# Nanobody variants against the MbtH protein from Pseudomonadota

Target, MbtH: MAGDYKVTVEELPNGKWACFLHLPGKDQPFDLGKQFKSEDRAELWLNVSEATTAIDMVLAKHRAELAK

Starting nanobody (each chain is numbered sequentially): QLQLVESGGGLVQPGGSLRLSCEASGFISSIKNSGWYRQAPGKQRELVAFITRHGTPLYADSVKGRFTISRDNAKNTVYLQMNSLRPEDTAIYYCAKNTEFTVSPRGLLADYWGKGTPVTVSS

Predicted starting complex, target first:
């Protein structure tokens, strides 16, 4: 199932920044697995193919869990 | 909510320059990031340049060193200065802005889009 999903960019307690994918029916967003030294770096990263790959991997796992 | 109006497109010879403008109106305080995209006939829309709300730019490799994205916050306008234009830059150029980040299987989606301004680079 293809859909549009929200991503948030958030500052971590260690002062670095990370991107989180929000999935329907999940209370907790999924960390996309990379940390950045600034908000701008995190936001720019969402435009590159590495981020698309990370998002696709999370979505594939989520779909597999829903398909029982 | 937001309206985006592009201008500055046209016909130009190779090696020439154009400056595209994107003026935003409506609820502009919600804008986080802005970008320019282009779509040539028969091709997928591609990111050309992106600028964060803090002014940090990102460029496609094909335009680095030739194109510059910038902002004038007093005019609520984002610009794309295009220098050393080539025939392969011919496309419809779209302004786009994010108020939040939304992704699809095809990548990051902008929330608001202009209607586009055509650019033709031909001798």
């Amino acid at each position: 199932m293809a859909g549009d999903y929200k991503v948030t960019v958030e500052e971590l307690p260690n002062g670095k920044w990370a991107c989180f994918l929000h999935l329907p029916g999940k209370d907790q967003p999924f960390d996309l697995g990379k940390q950045f030294k600034s908000e701008d770096r995190a936001e720019l990263w969402l435009n590159v193919s590495e981020a698309t790959t990370a998002i696709d991997m999370v979505l594939a796992k989520h779909r597999a869990e829903l398909a029982k | 909510q937001l309206q985006l109006v592009e201008s500055g497109g046209g016909l130009v010879q190779p090696g020439g320059s154009l400056r595209l403008s994107c003026e935003a109106s409506g609820f502009i305080s919600s804008i986080k990031n802005s970008g320019w995209y282009r779509q040539a006939p028969g091709k997928q829309r591609e990111l050309v340049a992106f600028i964060t709300r803090h002014g940090t730019p990102l460029y496609a490799d094909s335009v680095k060193g030739r194109f510059t994205i910038s902002r004038d916050n007093a005019k609520n306008t984002v610009y794309l200065q295009m220098n050393s234009l080539r025939p392969e830059d011919t496309a419809i150029y779209y302004c786009a802005k994010n108020t939040e980040f939304t992704v699809s299987p095809r990548g990051l989606l902008a929330d608001y889009w202009g209607k586009g301004t055509p650019v033709t680079v031909s001798s």

All structures and binding outcomes here were predicted from models of the nanobody with its target, not measured.

## Tyrosine at 52, glutamine at 100

The first mutant had tyrosine in place of Thr52 in CDR2 and glutamine in place of Glu100 in CDR3. Thr52 had hydrogen-bonded to target Asp40 and rested against Leu44, while Glu100 had formed a salt bridge with target Lys6. Predicted affinity was lower than for the starting design. No reliable pose emerged, but crowding at 52 or the lost charge pair could have been responsible.

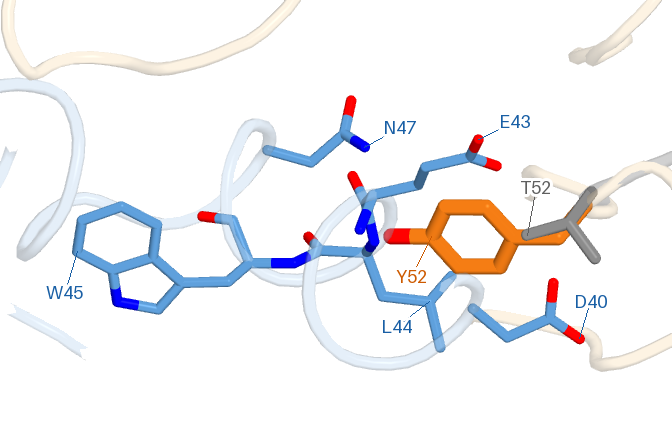
Tyrosine (orange) in place of Thr52 (gray), with target residues in blue, including Asp40, Glu43 and Leu44. Only one of the repeated predictions is pictured each time, with dashes for its possible hydrogen bonds; the text counts only contacts that most of the models share.

## Arginine at 103, glutamine at 108

Arginine went in place of Val103 and glutamine in place of Leu108. Val103 had shared a backbone hydrogen bond with target Tyr5 and touched Val7 and Ile55; Leu108 had leaned on target Leu46. The mutant scored about level with the starting design and was not kept. Its placement was uncertain, leaving this tolerance unexplained.

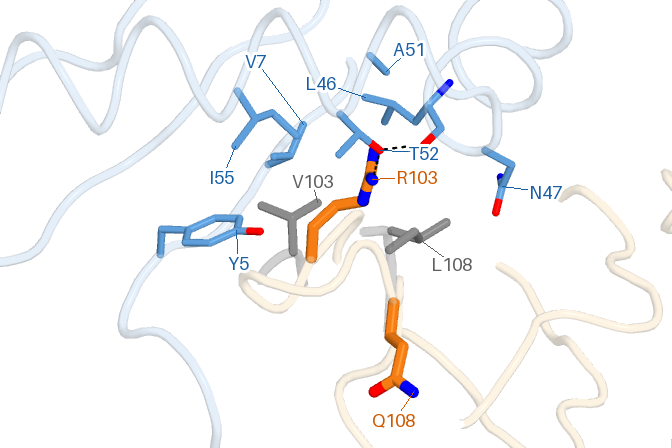
Arginine in place of Val103 and glutamine in place of Leu108, near target Tyr5, Val7, Leu46 and Ile55.

## Serine at 33, glycine at 56

This mutant carried serine in place of Asn33 in CDR1 and glycine in place of Thr56 in CDR2. The old residues had hydrogen-bonded to target Glu43 and Asp40, respectively. The pair was predicted to diminish binding relative to the start. The new contacts were unresolved, though glycine has no hydroxyl to offer Asp40.

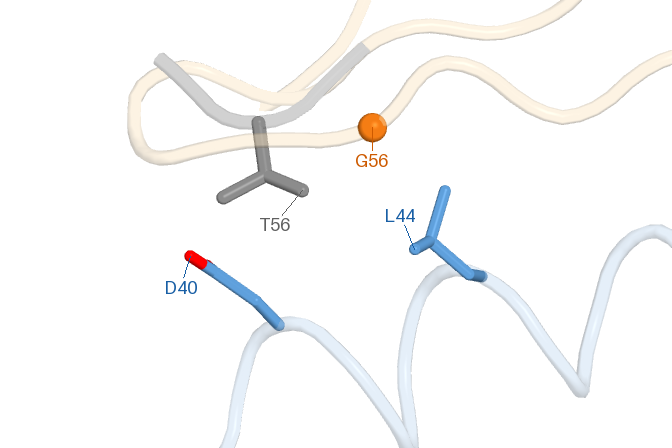
Glycine in place of Thr56, beside target Asp40 and Leu44.

## Valine at 33, aspartate at 108

Valine in place of Asn33 and aspartate in place of Leu108 altered the partners of target Glu43 and Leu46. The mutant scored below the starting design, with no dependable pose. Valine's side chain cannot hydrogen-bond, and a carboxylate is a poor match for leucine, so either may have contributed.

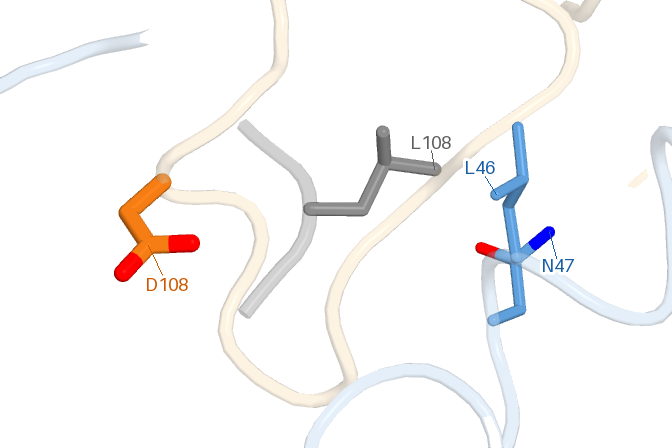
Aspartate in place of Leu108, with target Leu46 and Asn47.

## Tyrosine at 33, aspartate at 109

Next came tyrosine in place of Asn33, which had bonded to target Glu43, and aspartate in place of Leu109, which had lain against target Asp4. The modelled interaction got weaker than at the start. The geometry was unclear, but a bulky ring at 33 or repulsion between the aspartates would be plausible causes.

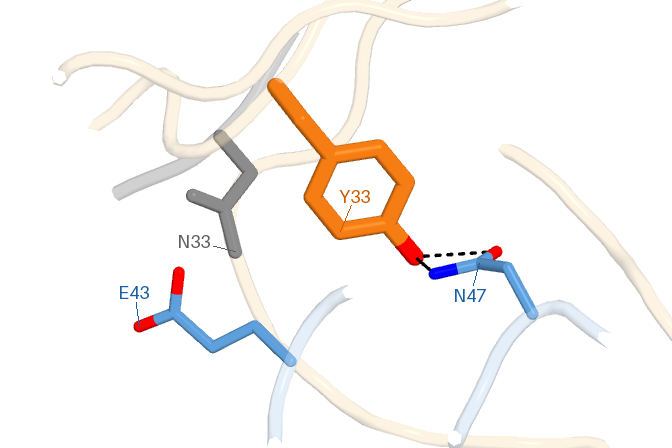
Tyrosine in place of Asn33, near target Glu43 and Asn47.

## Isoleucine at 58, tyrosine at 101

Isoleucine stood in place of Leu58 and tyrosine in place of Phe101. Leu58, in CDR2, had touched target Leu44 and Asn47. Phe101 had nestled among target Val7, Val9, Glu43 and Leu46, its backbone bonded to that of Val7. The mutant was predicted to bind more weakly than the start. It could not be placed reliably; altered branching or a partly buried hydroxyl may have spoiled the fit.

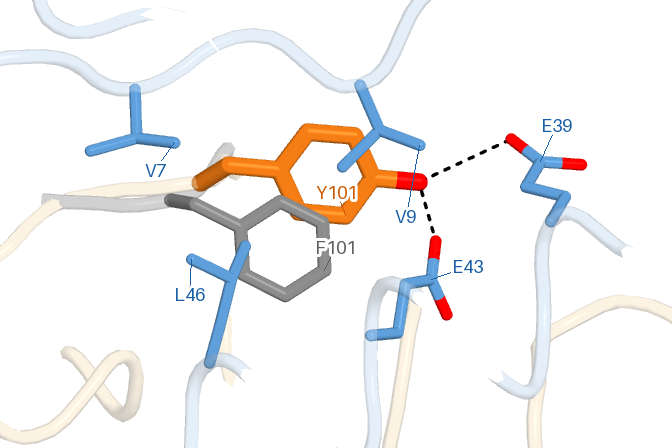
Tyrosine in place of Phe101, among target Val7, Val9, Glu43 and Leu46.

## Glycine at 101, asparagine at 108

Glycine in place of Phe101 and asparagine in place of Leu108 replaced hydrophobic side chains that had both met target Leu46. Predicted affinity was essentially unchanged, and the starting design remained the best design so far. With no trustworthy pose, the contacts could not explain why losing the ring cost so little.

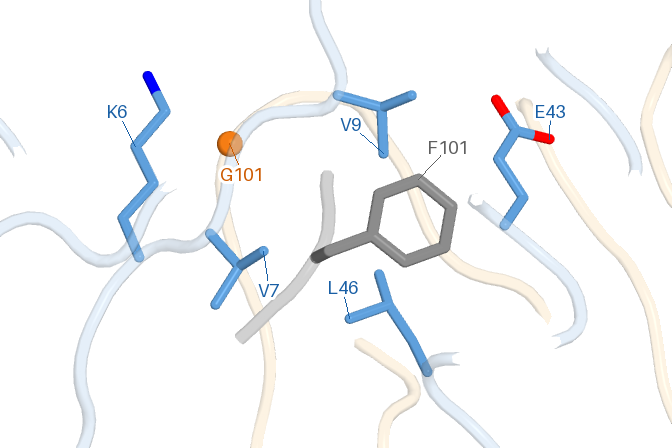
Glycine in place of Phe101, with target Val7, Val9, Glu43 and Leu46.

## Aspartate at 100, serine at 102

The changes were aspartate in place of Glu100, the salt-bridge partner of target Lys6, and serine in place of Thr102, which had touched target Asp4. This mutant scored below the starting design. Its contacts were uncertain, but both side chains were smaller and may have reached their partners less well.

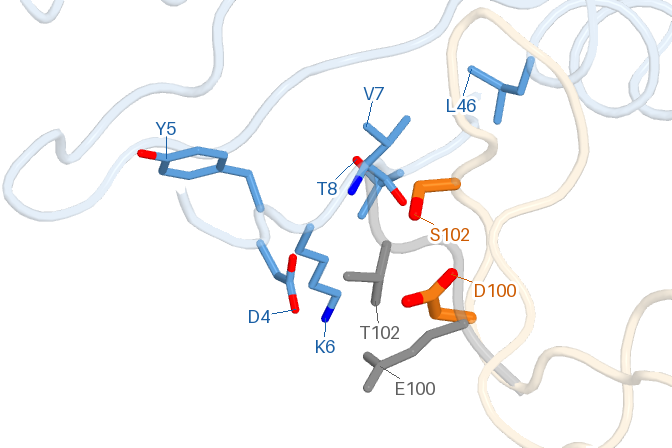
Aspartate in place of Glu100 and serine in place of Thr102, along target Asp4, Tyr5 and Lys6.

## Threonine at 58, glutamine at 105

Threonine went in place of Leu58 and glutamine in place of Pro105. The leucine had covered target Leu44 and Asn47, whereas the CDR3 proline had only grazed target Ala2, Gly3, Thr52 and Asp56. Predicted affinity was lower than the starting design's. No clear pose was found; reduced hydrophobic contact or a looser loop might account for the drop.

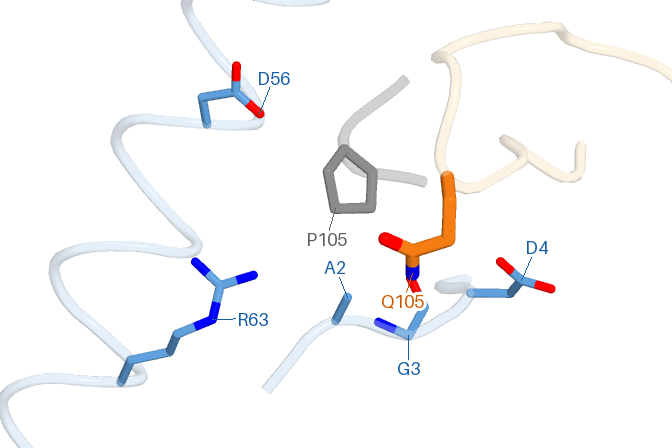
Glutamine in place of Pro105, near target Ala2, Gly3 and Asp56.

## Serine at 33, glycine at 104

Serine in place of Asn33 was paired with glycine in place of Ser104. Asn33 had hydrogen-bonded to target Glu43, and Ser104, in CDR3, had brushed target Gly3 and Asp4. The mutant scored far above the start and became the best design so far, with both changes carried forward.

Ser33 made only slight contact with target Glu43, as did Gly104 with target Gly3, Asp4 and Thr52. Elsewhere, binder His54 gained a hydrogen bond to target Asp40 and Leu108 settled against target Asn47, while Phe101 and Val103 lost their packing against target Val7 and Tyr5, respectively. Glycine may have let CDR3 bend into a more suitable shape, although neither change was tested alone.

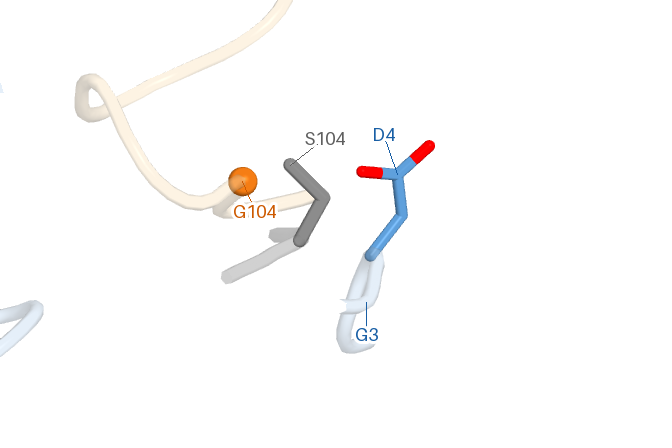
Glycine in place of Ser104, beside target Gly3 and Asp4.

## Leucine at 100, alanine at 102

This mutant had leucine in place of Glu100, by now only marginally touching target Lys6, and alanine in place of Thr102, which had rested on target Asp4. It was predicted to bind far more weakly than the best design so far. Its pose was unresolved, but nonpolar side chains may suit this charged stretch poorly.

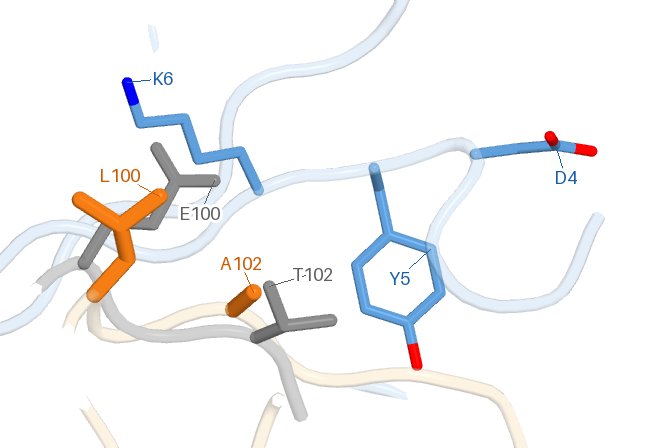
Leucine in place of Glu100 and alanine in place of Thr102, with target Asp4, Tyr5 and Lys6.

## Glycine at 101 and 108

Glycine was put in place of both Phe101 and Leu108. Phe101 had contacted target Val9, Glu43 and Leu46, and Leu108 target Leu46 and Asn47; their backbones had bonded to Val7 and Leu46, respectively. The modelled interaction got much weaker, with no settled pose. Stripping the hydrophobic cover from Leu46 was a likely cause. Similar changes had left the starting design level, perhaps because it had less to lose.

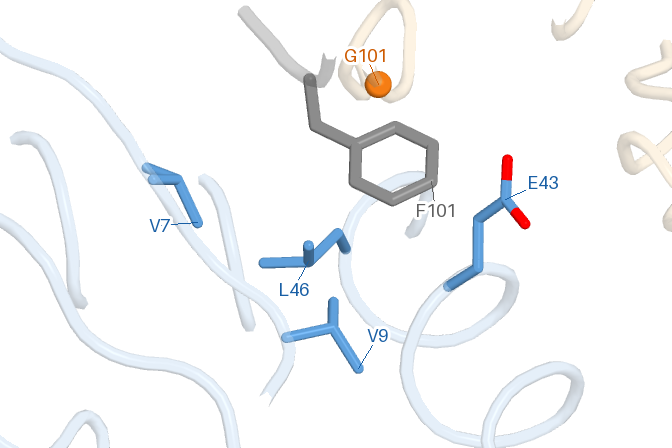
Glycine in place of Phe101, facing target Val7, Val9, Glu43 and Leu46.

## Isoleucine at 107, glutamine at 108

Isoleucine in place of Gly107 accompanied glutamine in place of Leu108. Gly107 had skimmed target Leu46 and Thr52, and Leu108 had lain against target Leu46 and Asn47. Predicted affinity fell far below that of the best design so far. The new contacts were unclear, but added bulk or polarity may have unseated this part of CDR3.

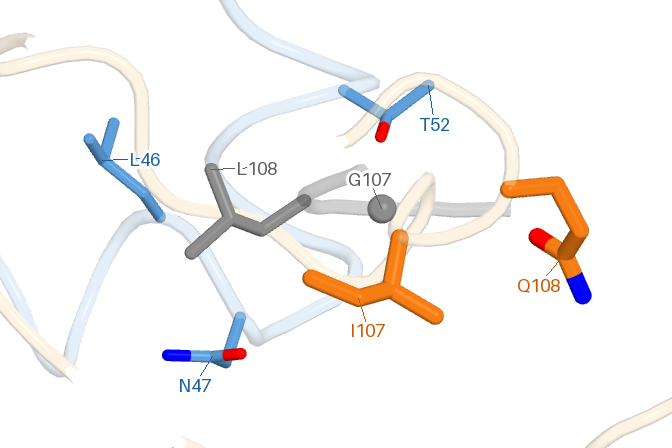
Isoleucine in place of Gly107 and glutamine in place of Leu108, near target Leu46, Asn47 and Thr52.

## Serine at 102, proline at 108

Serine went in place of Thr102, the neighbor of target Asp4, and proline in place of Leu108, whose backbone had bonded to target Leu46. Together they were predicted to diminish binding sharply. No reliable structure showed why, but proline restricts the backbone and lacks an amide hydrogen, which could have disrupted that bond.

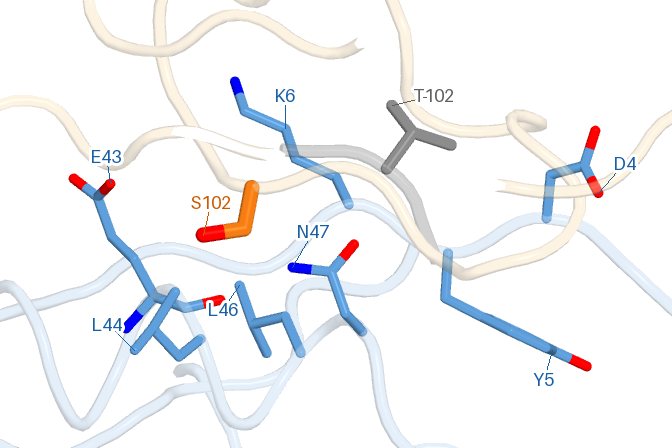
Serine in place of Thr102, with target residues including Asp4, Tyr5 and Lys6.

## Arginine at 100, proline at 101

Arginine in place of Glu100 came with proline in place of Phe101. Glu100 had sat near target Lys6, and Phe101 had paired with the target strand at Val7. The mutant scored far below the best design so far and had no well-defined pose. Arginine may have repelled Lys6, while proline removed the aromatic ring and probably disturbed the strand pairing.

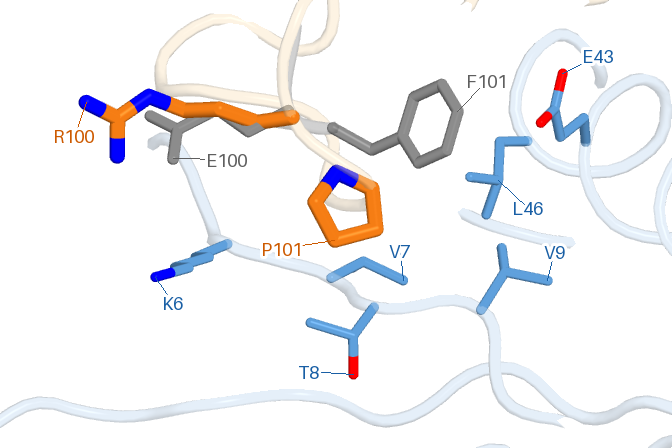
Arginine in place of Glu100 and proline in place of Phe101, by target Lys6, Val7, Val9 and Leu46.

## Glutamine at 33, asparagine at 50

Glutamine stood in place of Ser33 and asparagine in place of Phe50. Ser33 had scarcely reached target Glu43, and Phe50, in CDR2, had pressed against target Leu44 and Asn47. The mutant was predicted to bind more tightly and became the best design so far, with both changes kept.

Gln33 hydrogen-bonded to the backbone of target Glu43, and both new amides bonded to target Asn47. Binder Thr56 and Phe101 picked up packing against target Leu44 and Val7, respectively, while Val103 lost its packing against Val7. Glutamine's longer reach and asparagine's polarity probably suited the exposed polar groups of this helix, though their shares could not be separated.

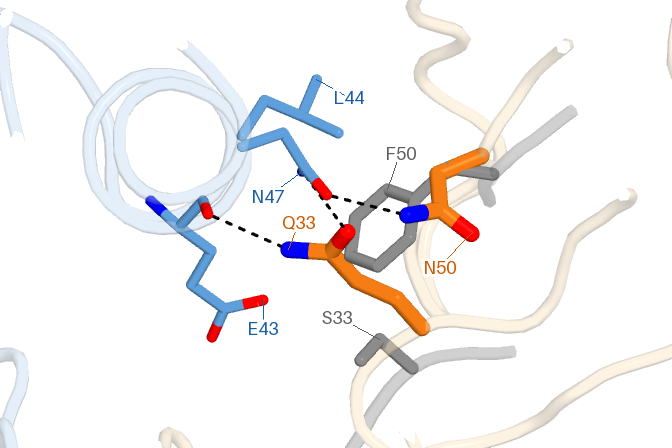
Glutamine in place of Ser33 and asparagine in place of Phe50, with target Glu43, Leu44 and Asn47.

## Aspartate at 107, isoleucine at 109

Aspartate went in place of Gly107, which had lightly touched target Leu46 and Thr52, and isoleucine in place of Leu109, which had rested on target Asp4. Predicted affinity was lower than for the best design so far. Asp107 only grazed target Asn47, Ile109 kept the Asp4 contact, and Val103 regained packing against target Val7. These contacts did not explain the decline; lost glycine flexibility or an unpaired charge might.

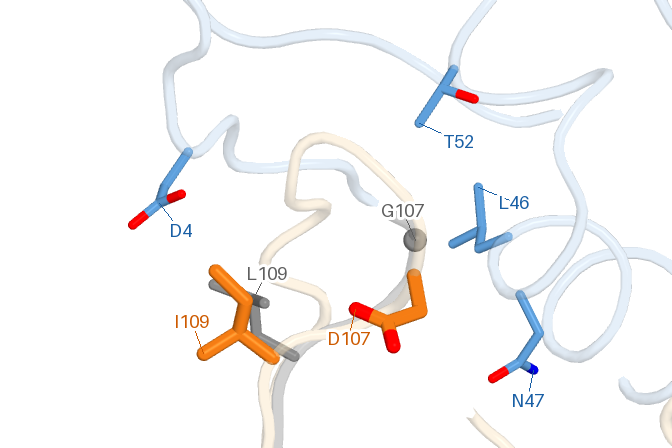
Aspartate in place of Gly107 and isoleucine in place of Leu109, near target Asp4, Leu46 and Asn47.

## Aspartate at 52, glutamine at 104

Aspartate in place of Thr52 was combined with glutamine in place of Gly104. Binder Thr52 had bonded to target Asp40 and touched Leu44; Gly104 had brushed the target's Met1, Gly3, Asp4 and Thr52. The mutant scored far below the best design so far. Its placement was uncertain, but repulsion from Asp40 and a less pliable CDR3 were both plausible.

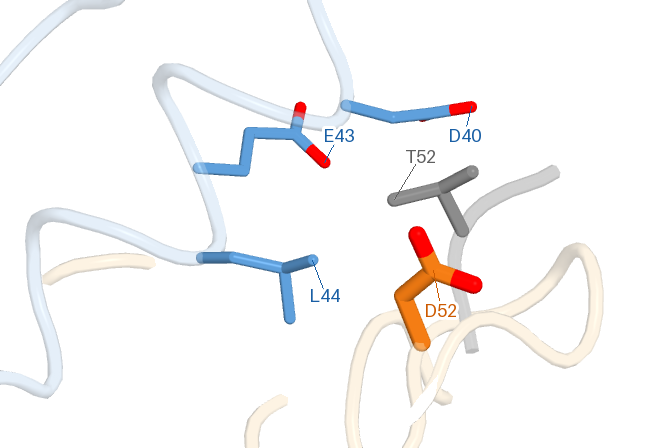
Aspartate in place of Thr52, facing target Asp40, Glu43 and Leu44.

## Glutamine at 33, asparagine at 50, glycine at 104

The best design overall had glutamine in place of Asn33, asparagine in place of Phe50 and glycine in place of Ser104. It scored far above the start, and its interface was modelled with confidence.

Final sequence: QLQLVESGGGLVQPGGSLRLSCEASGFISSIKQSGWYRQAPGKQRELVANITRHGTPLYADSVKGRFTISRDNAKNTVYLQMNSLRPEDTAIYYCAKNTEFTVGPRGLLADYWGKGTPVTVSS

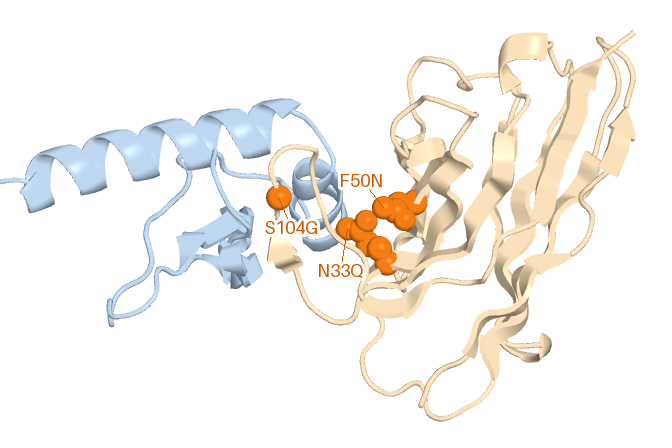
The whole complex, with the target pale blue, the binder pale orange and side chains differing from the start as orange spheres.

## What the predictions favored

The predictions favored a CDR3 that hydrogen-bonded to the target backbone, with Phe101 at Val7, Val103 at Tyr5 and Leu108 at Leu46. The hydrophobic side chains of these binder residues gathered around target Leu46, and the Phe101 ring also reached Val7 and Val9. Glycines at 104 and 107 probably helped the loop fit, while Thr102 and Leu109 rested on target Asp4.

Along the target helix, polar partners were favored: amides at binder positions 33 and 50 for Asn47, hydrogen bonds from Thr52, His54 and Thr56 for Asp40, and the positive Arg53 for Glu39 and Glu43. Binder Leu58 supplied hydrophobic cover for target Leu44.

Because all changes came in pairs, cautions about single positions are inferences. The predictions argued against acidic residues facing target Asp40 or Asp4, replacing binder Glu100 near Lys6, proline at 101 or 108, larger residues at 104 or 107, and stripping the hydrophobic side chains from a well-seated CDR3.